Interviewer: The target is the molybdopterin synthase sulfur carrier subunit from Pseudomonadota: MTITVKFFASLREQVGKSEVQIESSDSLTVEQVWTKVCDNAPLPVHILMAVNKEYSKPDVLVQAGDEVAFFPPVTGG

The starting binder is a nanobody: DVQLVESGGGVVQPGGSLRLSCVASGYDISYSNVGWYRQAPGKEREKVAHIALFGPTDYADSAKGRFTISRDESKNTVYLQMNSLRPEDTAAYYCRAYFLEDLEAYWGQGTLVTVSS

Co-folded model of the target and the binder:
């Protein structure tokens, strides 16, 4: 059972990956998901996130089967 | 390779309806901003409807109440439902998608809508 984590735009280069599956039997916050995938690096203040294709926040809980996305602010249109 | 393909255009009488489709390949339409634009002969291309990342919609004044943009993520498709069509809606209709994948915009080839008596 996995959480799918996706990185978009410049974050893919900064993190070195576009998608990761993480195994977890317990719920994690979105911030904990970031920490787990990004070698304990802090979540940058300006980075946006989504859970299951809806805007989200660092303290929201996710579990196996959920999709978490991280991306910088976008202005295009 | 990223591609957008519009379909659903045709000839219809005033008061009629059409549903346009914009099918994306190469990238996930769920992680994009998508707009429908139209261009009548001799006129500038104009935005008609827009669906933003994760769902908010916006419409030109000429389309409000008659047109509805929607996204079907399972088919990687964005639709424009056009109701109560008028002769002034006659134009080539184009979809434009801006994808998070590469922060680039892509255009389809267009589909022709003719509304005539």
């Amino acid at each position: 059972m996995t959480i799918t984590v996706k990185f978009f735009a410049s974050l893919r280069e900064q993190v070195g990956k576009s998608e990761v599956q993480i195994e977890s039997s317990d719920s994690l916050t979105v911030e904990q998901v970031w920490t787990k995938v990004c070698d304990n690096a802090p979540l940058p203040v300006h980075i946006l996130m989504a859970v299951n294709k809806e805007y989200s926040k660092p303290d929201v809980l996710v579990q196996a089967g959920d999709e978490v996305a991280f991306f910088p602010p976008v202005t295009g249109g | 390779d990223v591609q957008l393909v519009e379909s659903g255009g045709g000839v219809v009488q005033p008061g009629g309806s059409l549903r346009l489709s914009c099918v994306a390949s190469g990238y996930d339409i769920s992680y994009s901003n998508v707009g429908w634009y139209r261009q009548a002969p001799g006129k500038e291309r104009e935005k008609v409807a827009h669906i933003a990342l994760f769902g908010p919609t916006d419409y030109a004044d000429s389309a409000k109440g008659r047109f509805t943009i929607s996204r079907d993520e399972s088919k990687n498709t964005v639709y424009l439902q056009m109701n109560s069509l008028r002769p002034e809606d006659t134009a080539a209709y184009y979809c434009r998608a801006y994808f998070l994948e590469d922060l680039e915009a892509y255009w389809g080839q267009g589909t022709l809508v003719t509304v005539s008596s």

Where do they meet?

Designer: The site spans the target's strand residues around Phe8 and Phe71, the loop from Lys53 to Tyr55, and the tail ending at Gly77. Numbering is sequential along each chain, not by antibody convention. Nothing here has been made or tested; structures and binding effects alike are predictions. Each step is compared with the baseline, the best design so far.

Interviewer: Would a binder with asparagine in place of Ser30 and isoleucine in place of Leu53 be preferred?

Designer: No, the baseline is predicted to bind better. Ser30 hydrogen-bonds to target Lys53, and Leu53 rests against target Phe71. The variant has no reliable pose, and neither substitution can be blamed alone.

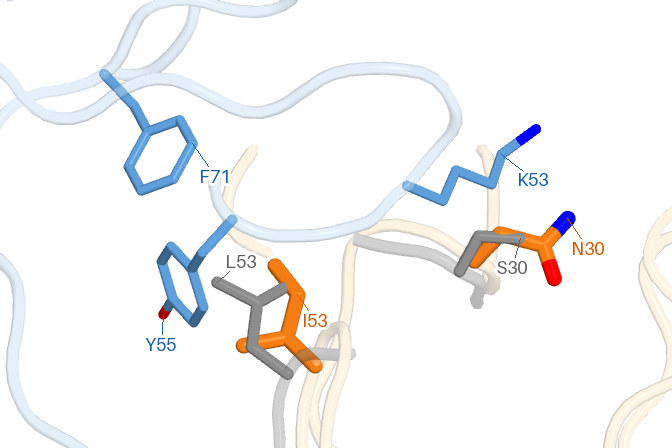
Asparagine in place of Ser30 and isoleucine in place of Leu53, with old side chains gray, new ones orange, and target Lys53, Tyr55 and Phe71 blue. The close-ups each come from a single predicted structure, whose polar contacts are dashed; some don't hold up in repeat predictions, and the text doesn't count them.

Interviewer: What happens to affinity with methionine in place of Tyr31?

Designer: Predicted affinity falls. Tyr31 lies against target Phe8, Lys53 and Ala69 and hydrogen-bonds to Glu67. Methionine's placement is uncertain, but losing the ring and hydroxyl probably matters.

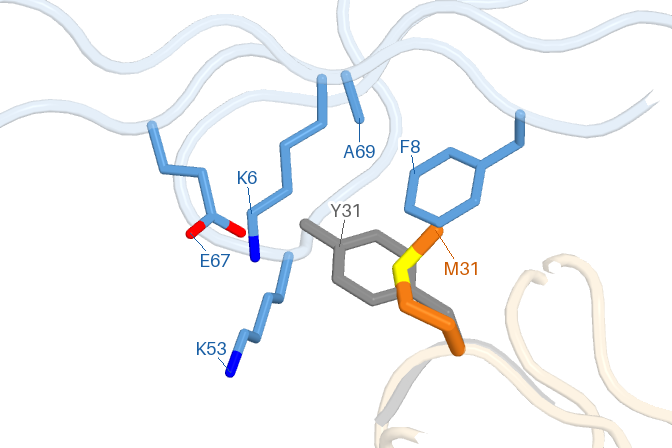
Methionine in place of Tyr31, overlaid on the baseline pose, with target Phe8, Lys53 and Glu67.

Interviewer: So with isoleucine in place of Leu103, does binding go down?

Designer: Yes, it is predicted to drop. Leu103, in CDR3, contacts target Ala9. The new contacts are unresolved; branching nearer the backbone may fit poorly.

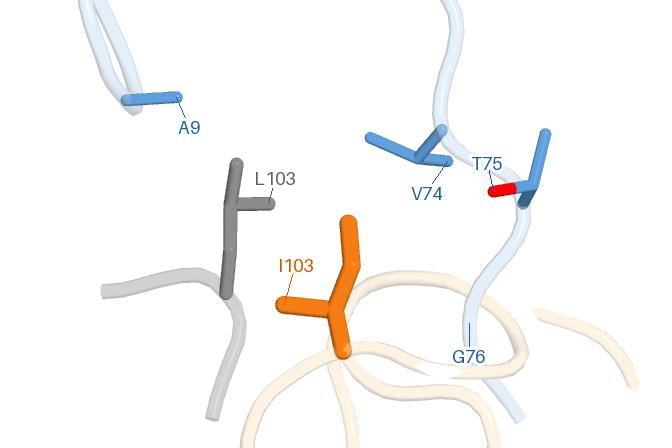
Isoleucine in place of Leu103, overlaid on the baseline pose, with target Ala9 and Val74.

Interviewer: Would leucine in place of Phe54, plus glutamine in place of Glu101, be preferred?

Designer: No, predicted binding favors the baseline. Phe54 nestles among target Ala50, Lys53, Glu54, Tyr55 and Phe71, while Glu101 meets target Phe8 and Arg12. The variant cannot be placed confidently, and either substitution could be responsible.

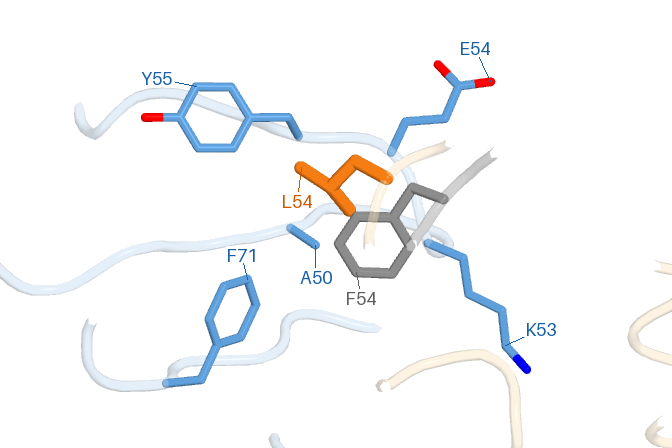
Leucine in place of Phe54, with target Ala50, Tyr55 and Phe71.

Interviewer: Describe the effect of valine in place of Tyr31.

Designer: Predicted affinity falls. No dependable pose emerges, but valine presumably cannot span tyrosine's patch, and it has no hydroxyl for target Glu67.

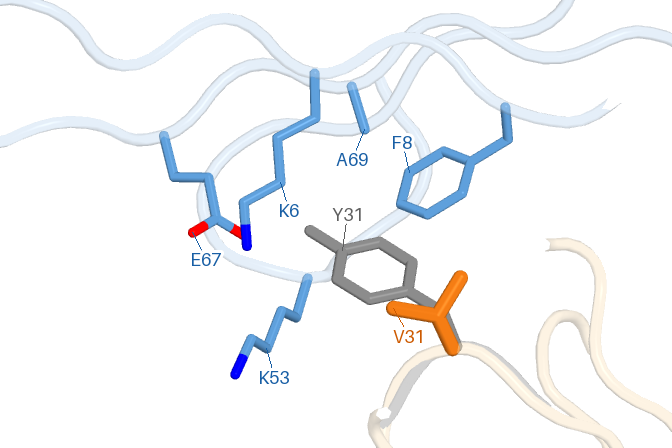
Valine in place of Tyr31, overlaid on the baseline pose, with target Phe8, Glu67 and Ala69.

Interviewer: With tryptophan in place of Leu53, does binding go down?

Designer: Yes, predicted binding drops. The double ring may be too bulky where leucine meets target Phe71, though its position is unclear.

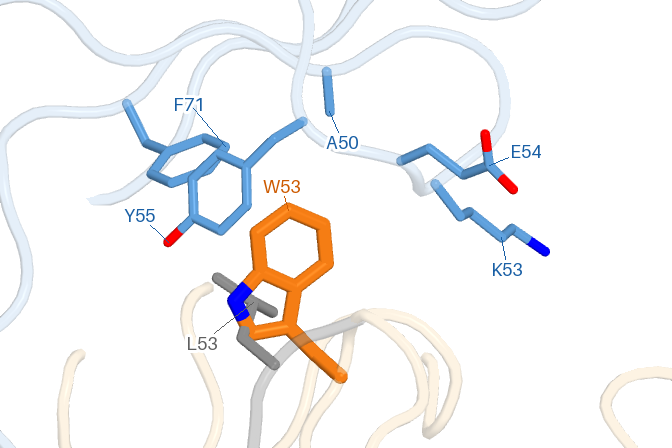
Tryptophan in place of Leu53, with target Tyr55 and Phe71.

Interviewer: Would tyrosine in place of Phe54 beat the baseline?

Designer: No, the baseline is expected to bind better. The variant's pose is uncertain; the space by target Ala50 and Phe71 may not accommodate an added hydroxyl.

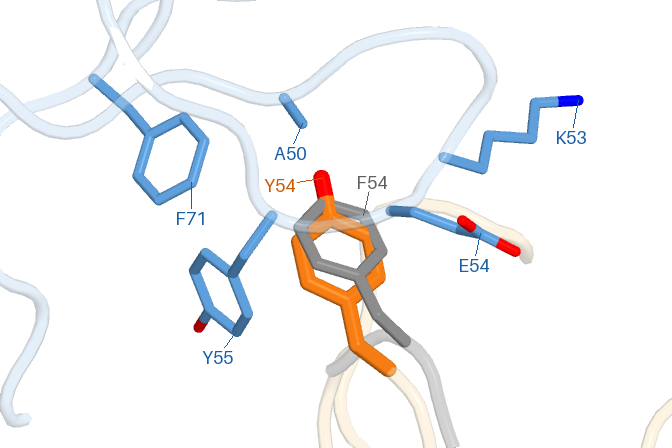
Tyrosine in place of Phe54, with target Ala50, Tyr55 and Phe71.

Interviewer: How does methionine in place of Leu103 change affinity?

Designer: Predicted affinity rises, and Met103 joins the baseline. It keeps the contact with target Ala9 and adds Pro72 and Val74, suggesting that a longer, flexible chain reaches more nonpolar surface. Binder Tyr31 also settles against target Glu67.

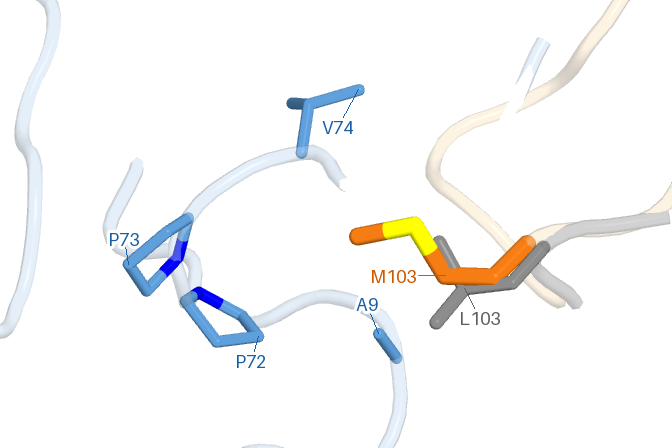
Methionine in place of Leu103, with target Ala9, Pro72 and Val74.

Interviewer: If I put glycine in place of Ser30, does binding go down?

Designer: No, predicted binding goes up, so Gly30 stays. Serine's hydrogen bond to target Lys53 disappears, but binder Asp28 now forms a salt bridge with that lysine, and framework Glu73 contacts it. These acidic partners may outweigh both that loss and binder Leu100's lost contact with target Val74.

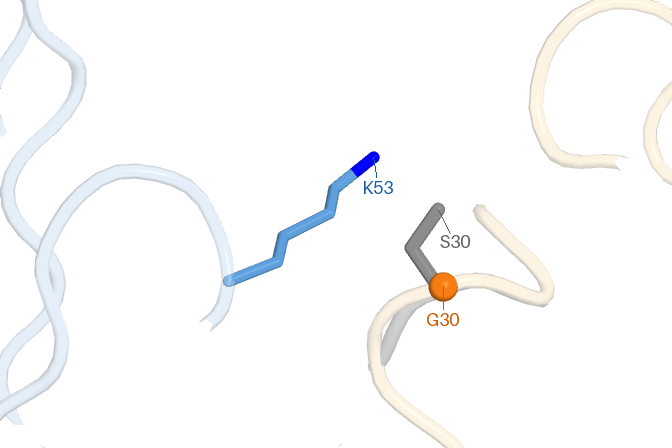
Glycine in place of Ser30, with target Lys53.

Interviewer: Would glutamate in place of Tyr98 be preferred?

Designer: No, predicted binding is about equal, so Tyr98 remains. It lies along target Val74, Gly76 and Gly77, hydrogen-bonding to Gly76's backbone. Glutamate makes no lasting contact, so the contacts don't explain the tie.

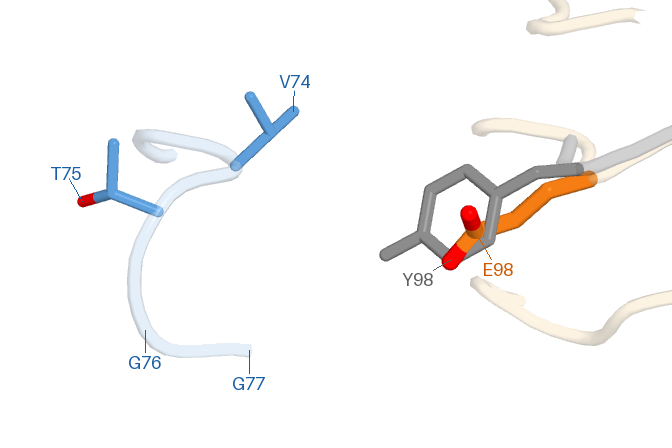
Glutamate in place of Tyr98, with target Val74 through Gly77.

Interviewer: Describe the effect of histidine in place of Glu101.

Designer: Predicted affinity rises, and His101 is kept. It preserves contact with target Phe8 and backbone hydrogen bonds with Ala9 and Arg12. The salt bridge to Arg12 goes, as does binder Tyr98's hydrogen bond to target Gly76, leaving the gain unexplained.

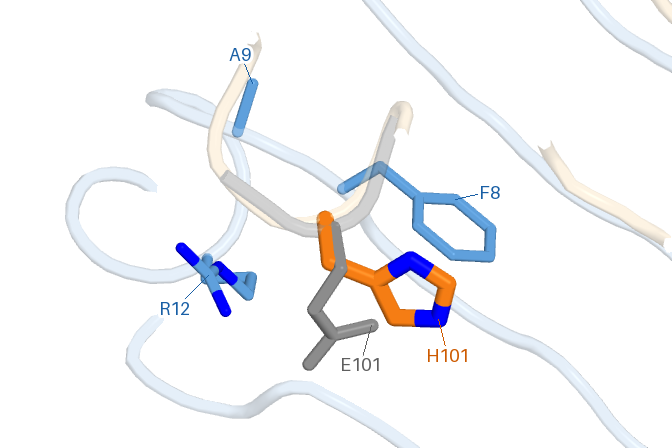
Histidine in place of Glu101, with target Phe8, Ala9 and Arg12.

Interviewer: So with serine in place of Tyr98, does binding go down?

Designer: Yes, predicted binding drops sharply. Tyrosine lines the target's tail, whereas the serine variant has no convincing pose. Ring loss alone is an incomplete explanation, since glutamate is tolerated on an earlier baseline.

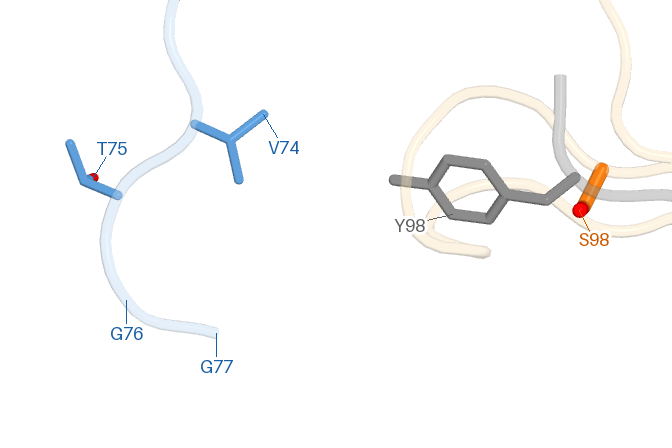
Serine in place of Tyr98, with target Val74 through Gly77.

Interviewer: Would valine in place of Tyr31 be preferred on this baseline?

Designer: No, the baseline is predicted to bind far better. Valine again gives no trustworthy pose, suggesting that tyrosine's contacts around target Phe8 and Glu67 still matter.

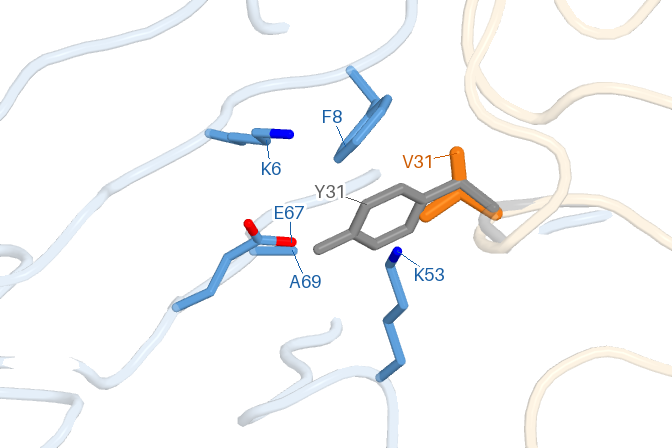
Valine in place of Tyr31, overlaid on the baseline pose, with target Phe8, Lys53 and Glu67.

Interviewer: What does tryptophan in place of Phe54 do to affinity?

Designer: Predicted affinity falls steeply. Its contacts are undetermined, but like tyrosine, it may overfill phenylalanine's niche between target Ala50, Tyr55 and Phe71.

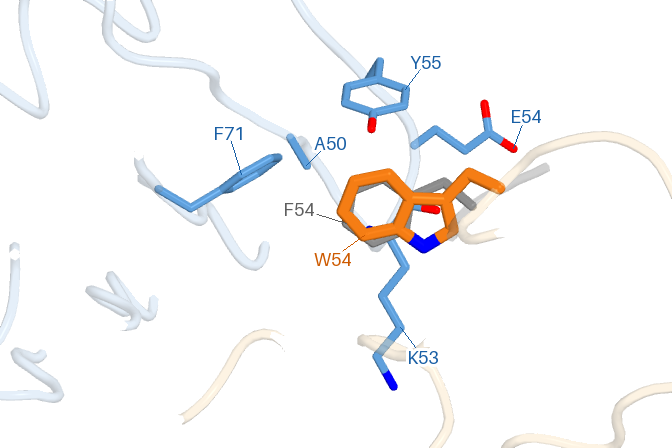
Tryptophan in place of Phe54, with target Ala50, Tyr55 and Phe71.

Interviewer: With glycine in place of Leu53, does binding go down?

Designer: Yes, the predicted drop is large. Leucine now only grazes target Tyr55 and Phe71, so its contacts explain little. The variant has no clear pose; glycine might loosen CDR2 beside binder Phe54.

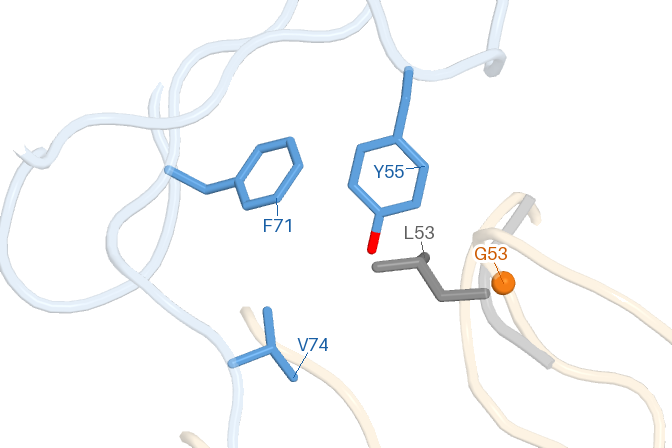
Glycine in place of Leu53, overlaid on the baseline pose, with target Tyr55 and Phe71.

Interviewer: Would aspartate in place of Asn33, plus histidine in place of Leu53, be preferred?

Designer: Yes, the pair is predicted to bind better, and both are kept. His53 presses against target Tyr55 and hydrogen-bonds to it, which leucine's side chain cannot do. Asp33, like asparagine, only brushes the target's tail, and binder Tyr98 loses contact with target Val74. Histidine's polar ring plausibly helps, but neither substitution is assessed alone.

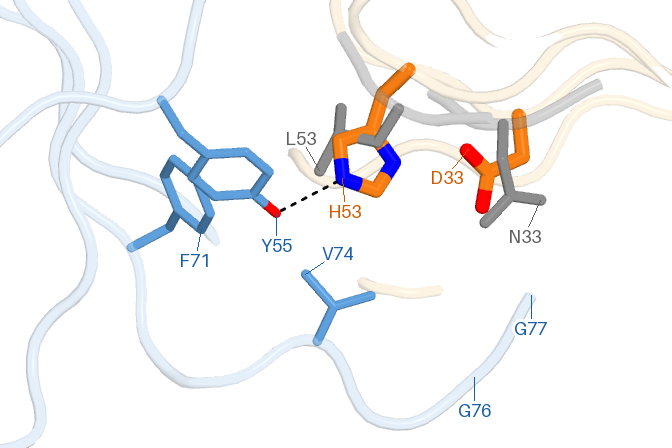
Aspartate in place of Asn33 and histidine in place of Leu53, with target Tyr55, Phe71 and Gly77.

Interviewer: Which design is best overall?

Designer: The one carrying Gly30, Asp33, His53, His101 and Met103, predicted to bind far better than the start, with a confidently modelled interface: DVQLVESGGGVVQPGGSLRLSCVASGYDIGYSDVGWYRQAPGKEREKVAHIAHFGPTDYADSAKGRFTISRDESKNTVYLQMNSLRPEDTAAYYCRAYFLHDMEAYWGQGTLVTVSS

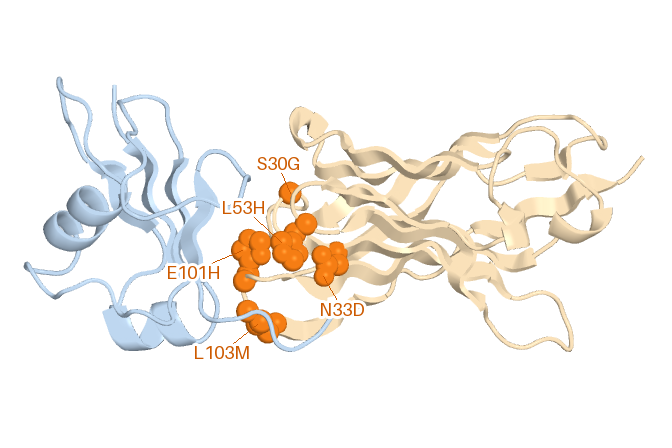
The whole final complex, with the target pale blue, the binder pale orange, and side chains that differ from the start as orange spheres.

Interviewer: What does this target want from a binder?

Designer: The predictions favor two aromatic anchors: Tyr31, with its ring on target Phe8 and a hydrogen bond to Glu67, and Phe54 against target Ala50, Tyr55 and Phe71. They favor glycine at binder position 30, with acidic Asp28 and Glu73 meeting target Lys53, and His53 beside target Tyr55, accompanied by binder Asp33.

In CDR3, Leu100 covers target Phe8, Phe71 and Val74, while the binder's Arg96 and Tyr98 hydrogen-bond to the target tail's backbone. Histidine is favored at 101, and flexible, nonpolar methionine at 103.

The predictions discourage methionine or valine at 31, bulkier aromatics at 54, glycine or tryptophan at 53, serine at 98 and isoleucine at 103.